Scientist: A lone arginine stands out among the otherwise uncharged strand residues of this site. The target is a bacterial Cupin 2 conserved barrel domain protein, and the binder is a 94-residue minibinder.

The target sequence is: MNIIRRKPAHRDARGVITDLHVGEPVNALTTVTCRKGSVRGNHFHKLTTQFTYVLSGRLRYFARNEGDAVKRRVVRSGDLVTSLPRECHAFEALEDSVLLAFCHGPRAGLNYESDTYRLAEPLTAPKPKRSRRP

The starting binder is: GEEEQEKILNAILDFVRQRLERGESVSLLLDLPSFSEKLIERFFQRLMSMAIENAIKYASLSEEERRRLPSSAFFDYRIGYDPKDGRIFIEITR

Computed backbone of the complex, before any changes:
């Protein structure tokens, strides 16, 4: 799970400049306007790296690597999330949110789904504690 | 030539801008193998800039302003460029 708080690169009397993403090539962008409670992802990619910047709002980020338990963390405006190939990932909007998802990898038009592998069991599924007490 | 190619790309950009501003669906796959790589790269950069500007507009709304938005204002805007074959995809979906 990789989450980085992005900080301003430059400040002066005119304002602040913050670099959102540097040094990595990208060939796709998705902007997402999420209503509170909406869920994105619940998938992984084999070849694509996704860099998701939280432009506004708050979300619960879910990640799972093969053989590991699901990890959860709240992300908010200013956070950059990196989802590497083979890392399962999802976002649940805790409030209305805007995301910028930058990608590099095999992505083109109608073949966008060719490197997206949806999970049979969502990472965002509720924890069983409440409904499964013996 | 490149002048004609640039005019075509600008027209597509204007079309996408209008759809984005109105929250209207778009699904385009552009197959432009004979177009200048530099023009295609600039076009893709302009699509990204436009997408980010629109996202900033939504991110700058107050809570009250967001509450007044119709469901059509909550959408995904996806763009991608495949440098191997020069294809560009553009989608606005809900």
């Amino acid at each position: 799970m990789n989450i980085i708080r992005r900080k301003p690169a430059h400040r002066d009397a005119r304002g602040v400049i913050t670099d959102l993403h540097v040094g990595e090539p990208v060939n796709a962008l998705t902007t997402v306007t999420c209503r509170k409670g909406s869920v994105r992802g619940n998938h992984f990619h084999k070849l694509t790296t996704q860099f998701t910047y939280v432009l506004s709002g708050r979300l619960r980020y879910f990640a799972r690597n093969e053989g590991d338990a699901v990890k959860r963390r709240v992300v908010r405006s200013g956070d950059l999330v990196t989802s590497l190939p083979r890392e399962c990932h999802a976002f649940e909007a805790l409030e209305d949110s805007v995301l910028l998802a930058f990608c590099h990898g095999p992505r083109a038009g109608l073949n966008y789904e060719s490197d997206t592998y949806r999970l049979a069991e969502p990472l965002t599924a509720p924890k069983p504690k409440r409904s499964r007490r013996p | 030539g490149e002048e004609e190619q640039e005019k075509i790309l600008n027209a597509i950009l204007d079309f996408v801008r209008q759809r984005l501003e109105r929250g209207e669906s778009v699904s385009l796959l552009l197959d432009l193998p004979s177009f200048s790589e530099k023009l295609i790269e600039r076009f893709f950069q302009r699509l990204m800039s436009m997408a980010i500007e629109n996202a900033i507009k939504y991110a700058s709304l107050s809570e009250e302003e967001r509450r007044r938005l119709p469901s059509s204002a909550f959408f995904d805007y996806r763009i991608g460029y495949d440098p191997k074959d020069g294809r560009i995809f553009i989608e606005i979906t809900r």

How does the binder sit?

Colleague: Its second strand pairs with the target strand running from Asn27 to Thr33, and its second helix lies against the target's Leu29, Thr31, Leu55 and Val98. That arginine, the target's Arg40, forms a salt bridge with binder Asp76. All structures and changes in binding here are computed, not measured. Each trial is compared with the baseline, the best design so far.

Scientist: Should the first trial, Y58Q with Y77F, be considered a downgrade?

Colleague: No, it is predicted to be essentially a lateral move. On the helix, binder Tyr58 rests against the target's Thr33, which glutamine only grazes. On the pairing strand, Phe77 keeps the tyrosine's backbone pairing with the target's Thr31 and adds packing there, while the salt bridge to Arg40 drops out. Gains and losses may cancel, and the baseline stays.

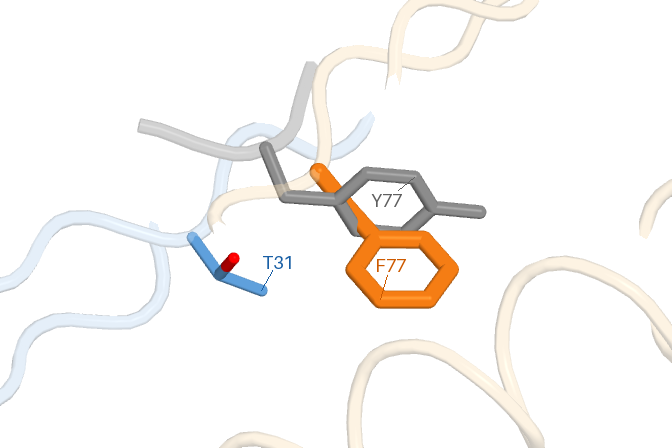
Y77F beside target Thr31, with the old side chain gray, the new one orange and target residues blue. Only one of the repeated predictions is pictured each time, with dashes for its possible hydrogen bonds; the discussion ignores those that don't recur across predictions.

Scientist: Could A51M with I56K give the binder a tighter hold?

Colleague: No, the predicted hold stays similar. Both sit on the second helix. Binder Ala51 hardly reaches the target's Leu29, whereas the longer methionine packs against it. Ile56 only brushes the target's Leu55, whereas lysine lies against it and forms a salt bridge with the target's Asp12. The added contacts bring no clear benefit, so neither swap is kept.

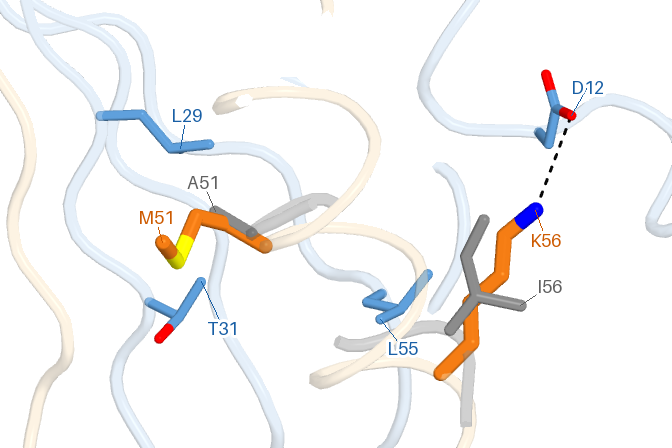
I56K and A51M with target Asp12, Leu29, Thr31 and Leu55.

Scientist: Does R78T raise, lower or preserve binding?

Colleague: It raises predicted binding. Binder Arg78, on the pairing strand, lies against the target's Thr30 and Tyr112. Threonine still packs on Thr30 and adds a hydrogen bond to it, while binder Phe89 takes up the contact with Tyr112. Threonine's branched side chain favors strands, and its hydroxyl suits a polar neighbor. That may outweigh the losses elsewhere, including the salt bridge from binder Arg66 to the target's Asp96. This becomes the baseline.

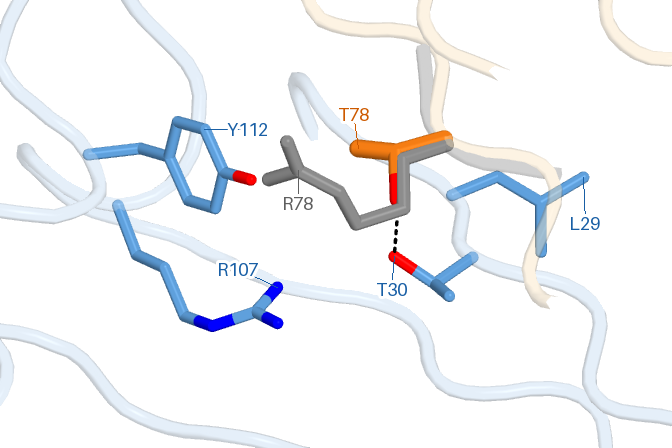
R78T with target Leu29, Thr30, Arg107 and Tyr112.

Scientist: Is the effect of G80M on affinity positive, negative or null?

Colleague: Null, as predicted. Binder Gly80, further along that strand, has no side chain and makes only glancing contact. Methionine reaches the target's Ala28, Leu110 and Tyr112, but binder Phe89 loses Tyr112, so one contact may simply replace another. Glycine stays.

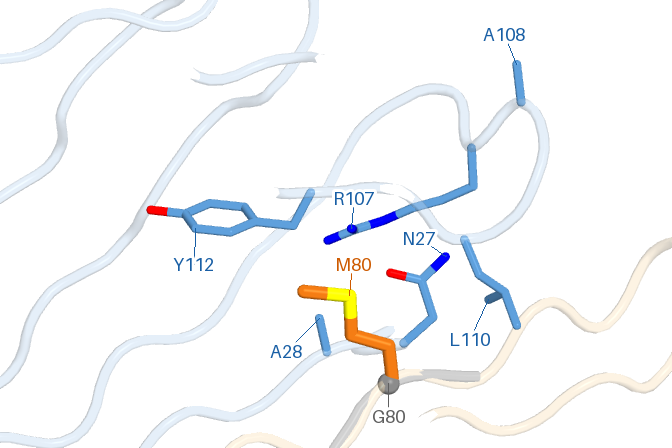
G80M with target residues including Ala28, Leu110 and Tyr112.

Scientist: Is the binder worse after I56H with A59L?

Colleague: Yes, it is predicted to bind far worse. On the helix, binder Ala59 fits against the target's Leu55 and Val98. Leucine keeps only Val98, and His56 loses the isoleucine's light touch on Leu55. Backbone hydrogen bonds from the binder's Ala73 and Phe75 to the target's Thr33 are lost too. Leucine may be too bulky for a close-fitting spot, but the trial cannot separate the swaps. Both are dropped.

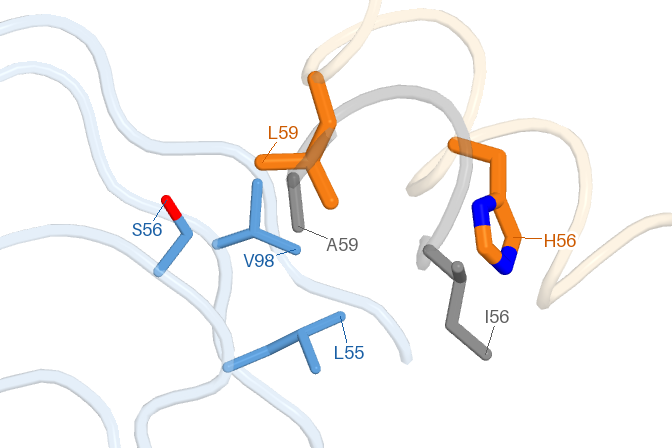
A59L and I56H with target Leu55, Ser56 and Val98.

Scientist: For binding, is Y81I an upgrade or a downgrade?

Colleague: Neither; the prediction is a sideways move. Binder Tyr81, at the far end of the pairing strand, bonds backbone to backbone with the target's Asn27. Isoleucine preserves that and adds a hydrogen bond to the same residue. The pairing apparently does not need the ring. The baseline is unchanged.

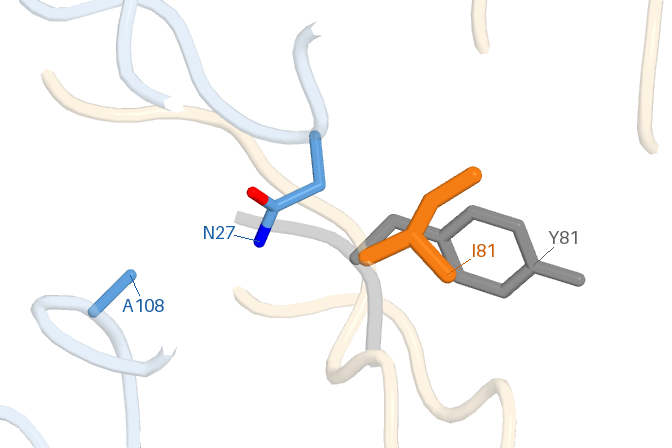
Y81I with target Asn27 and Ala108.

Scientist: Should we count S49G with G80M as a step down?

Colleague: No, it is a lateral move in the predictions. Binder position 49, on the helix, has no lasting target contact as serine or glycine. Met80 reaches the target's Tyr112, which glycine does not, again without evident benefit. Neither is carried forward.

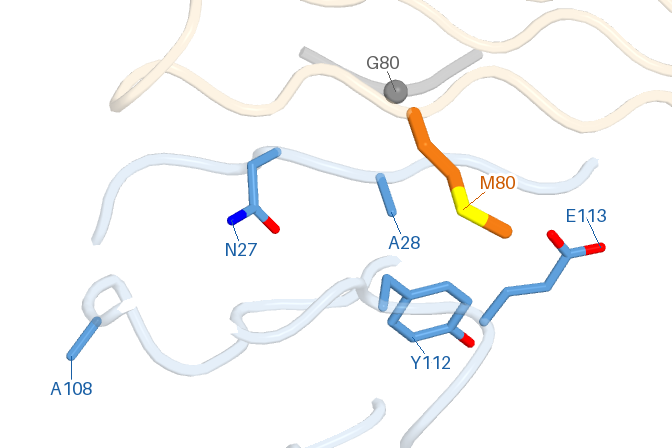
G80M with target residues including Asn27, Ala28 and Tyr112.

Scientist: Could F89I tighten the hold on the target?

Colleague: No, the modelled hold is much the same. Binder Phe89, on the third strand, rests on the target's Tyr112, and isoleucine meets the target's Gly109 instead. That loop seems to accept either hydrophobic side chain. Phenylalanine remains.

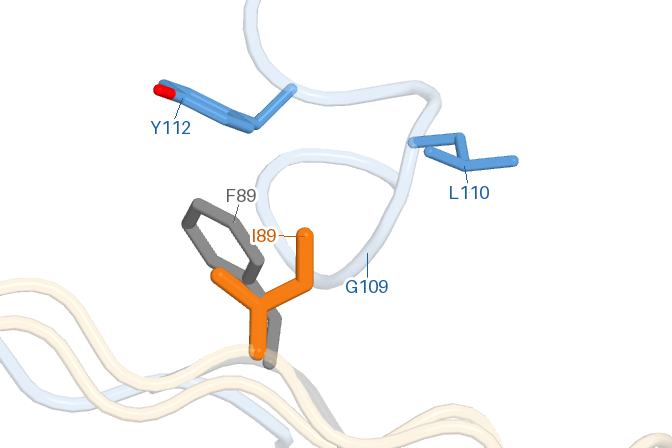
F89I with target Gly109, Leu110 and Tyr112.

Scientist: Tell me whether L29P with Y77I raises, lowers or preserves binding.

Colleague: The pair raises predicted binding. The binder's own Leu29, on its first strand, packs against the target's Leu110, and so does proline. Ile77 keeps the tyrosine's backbone pairing with the target's Thr31. Elsewhere, binder Arg66 regains its salt bridge to the target's Asp96, while some backbone bonds to Thr33 disappear.

Scientist: What accounts for that?

Colleague: The contacts do not clearly explain it. Isoleucine favors strands and proline restricts the backbone, so the binder's shape may be involved, but neither swap can be credited alone. Both join Thr78 in the baseline.

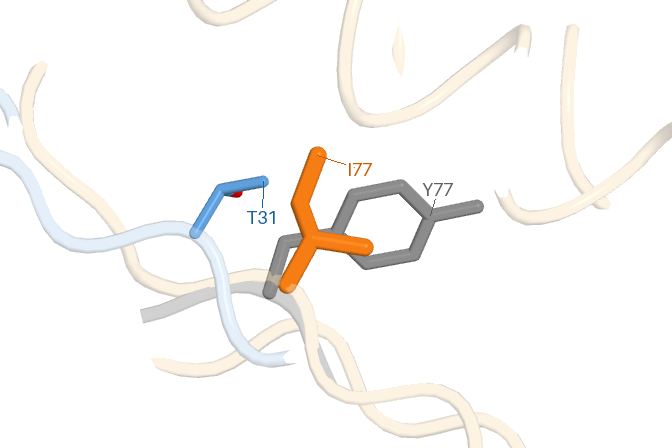
Y77I beside target Thr31.

Scientist: Is D76N positive, negative or null for affinity?

Colleague: Negative, by prediction. Binder Asp76, near the start of the pairing strand, packs on the target's Val32 and forms the salt bridge with Arg40. Asparagine is nearly the same size and keeps the packing, but it is neutral and the bridge is lost. That points to the charge as the useful feature, and aspartate stays.

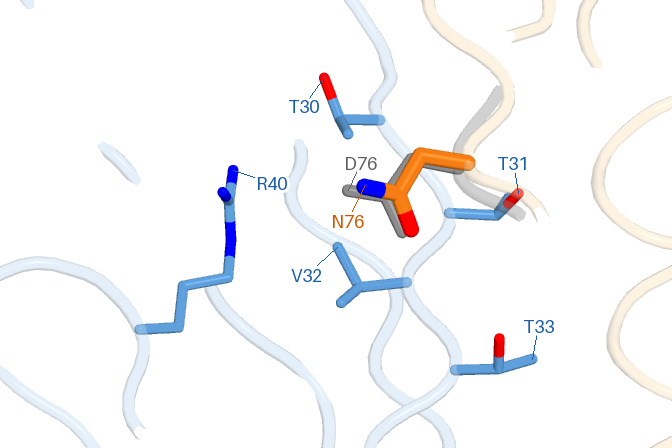
D76N with target residues including Val32, Thr33 and Arg40.

Scientist: Does F75L leave us with a worse binder than the baseline?

Colleague: No, it is expected to bind about the same. Binder Phe75, in the loop before the pairing strand, hydrogen bonds to the target's Thr33 through a backbone contact. Leucine does likewise, so the ring seems dispensable. The swap is not adopted.

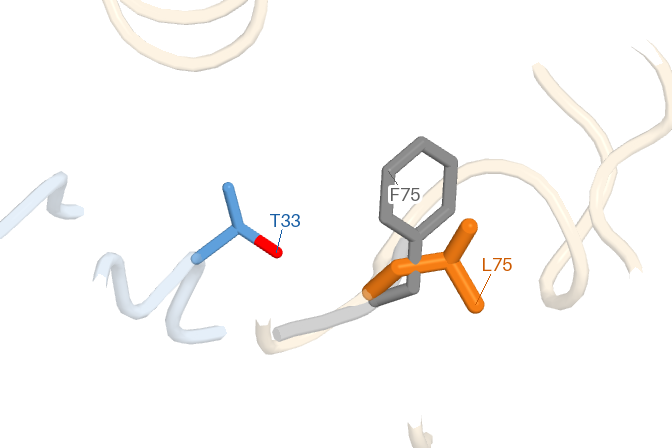
F75L beside target Thr33.

Scientist: Is the variant with I52Y and F89V an upgrade or a downgrade?

Colleague: A large predicted downgrade. Binder Ile52, on the helix, packs against the target's Leu29. Tyrosine contacts the target's Leu100 instead, and binder Phe44 comes away from the target's Asn27. Val89 trades the target's Tyr112 for Ala108 and Gly109. Since isoleucine is tolerated at 89, I suspect the large, polar-tipped tyrosine fits poorly under the helix, though this trial does not isolate it. Neither swap is kept.

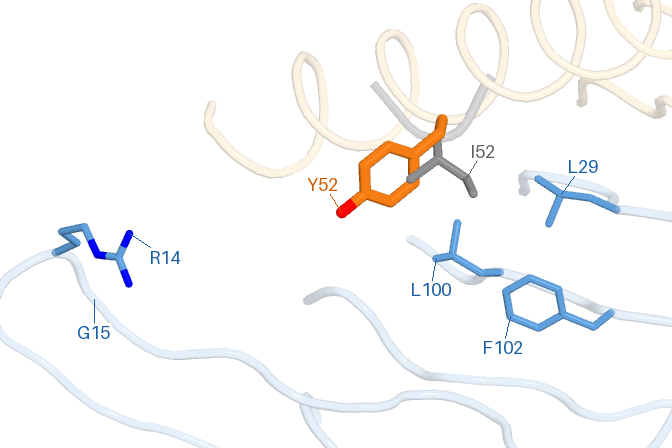
I52Y with target residues including Leu29, Leu100 and Phe102.

Scientist: Should F75L combined with G80M be considered a downgrade?

Colleague: No, the computed result is essentially level. Binder Leu75 retains the hydrogen bond to the target's Thr33, and Met80 replaces glycine's faint contacts with packing on the target's Ala28 and Tyr112. Each swap is neutral alone, and together they leave the baseline in place.

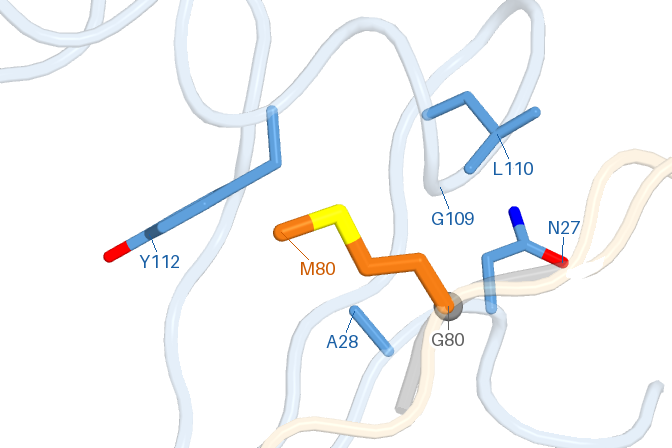
G80M with target residues including Ala28, Leu110 and Tyr112.

Scientist: Could P33S with D85S produce a tighter hold?

Colleague: No, a similar hold is predicted. Binder Pro33 and Asp85 sit in loops without persistent target contact, as do the serines. New backbone hydrogen bonds appear elsewhere, to the target's Arg35 and Asn27, but make no evident difference. The baseline stands.

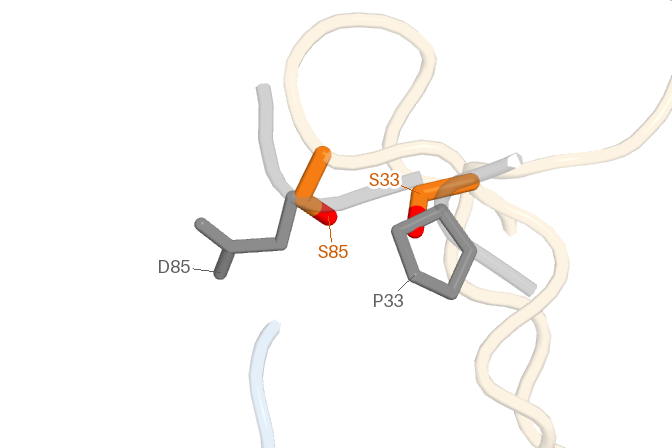
P33S and D85S, with no target residue close enough to be drawn.

Scientist: Does I88S raise binding, lower it or preserve it?

Colleague: It lowers predicted binding sharply. Binder position 88, on the third strand, has no stable target contact with either side chain. Yet the binder shifts on the target: its Phe44 leaves the target's Asn27 and its Ala59 leaves Leu55, while its Tyr81 and Pro83 settle against Asn27. Isoleucine may support the binder's own core, which a small polar serine would do poorly. Ile88 stays.

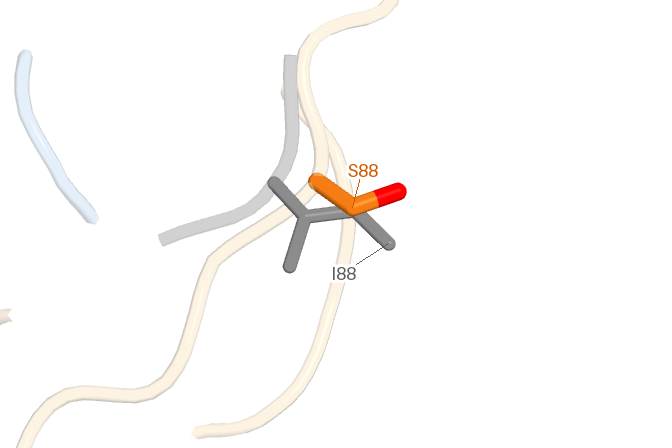
I88S, with no target residue close enough to be drawn.

Scientist: Is the effect of I56E on affinity positive, negative or null?

Colleague: The predicted effect is null. Binder Ile56 skims the target's Leu55, and glutamate only skims Leu55 and Ala13. With lysine also tolerated in an earlier pair, this helix position looks peripheral and fairly indifferent to charge. The swap is not kept.

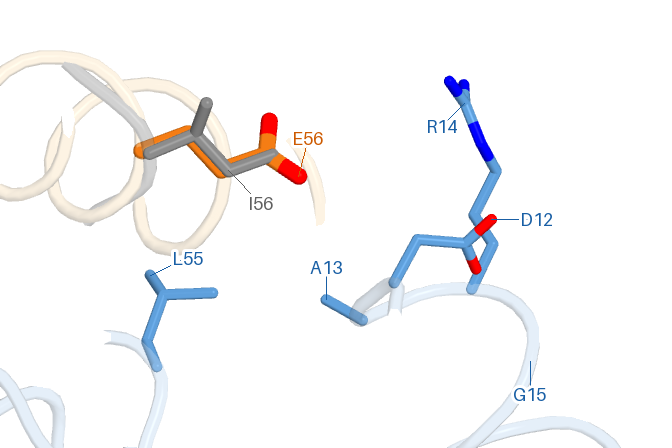
I56E with target residues including Asp12, Ala13 and Leu55.

Scientist: Which design comes out best overall?

Colleague: The one carrying L29P, Y77I and R78T. It is predicted to bind better than the start, and its interface is modelled with confidence.

Its sequence is: GEEEQEKILNAILDFVRQRLERGESVSLPLDLPSFSEKLIERFFQRLMSMAIENAIKYASLSEEERRRLPSSAFFDITIGYDPKDGRIFIEITR

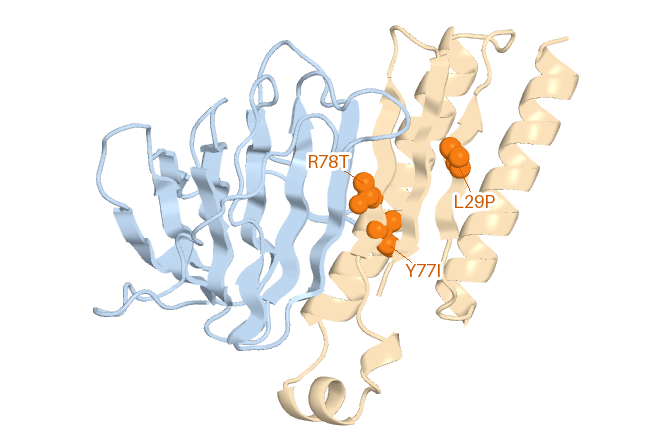
The whole final complex, with the target pale blue, the binder pale orange and the side chains that differ from the start as orange spheres.

Scientist: So what does this target want from a binder?

Colleague: The predictions favor a strand whose backbone, at binder positions 77, 79 and 81, pairs with the target's Thr31, Leu29 and Asn27. Along it they favor a negative charge at 76 facing the target's Arg40, and threonine at 78 bonding to the target's Thr30. Isoleucine at 77 and proline at 29 are favored as a pair.

On the binder's helix, they favor keeping hydrophobic Met48 and Ile52 against the target's Leu29, and small Ala59 against Leu55 and Val98. Binder Arg66 pairs with the target's Asp96, and a hydrophobic residue at 89 meets the target loop around Tyr112.

They disfavor removing the charge at 76 or putting serine in place of Ile88, even though that residue makes no steady contact. Bulkier residues at 52 and 59 look risky, although both appear only in paired swaps. Added contacts at 51, 56 and 80 bring no predicted gain.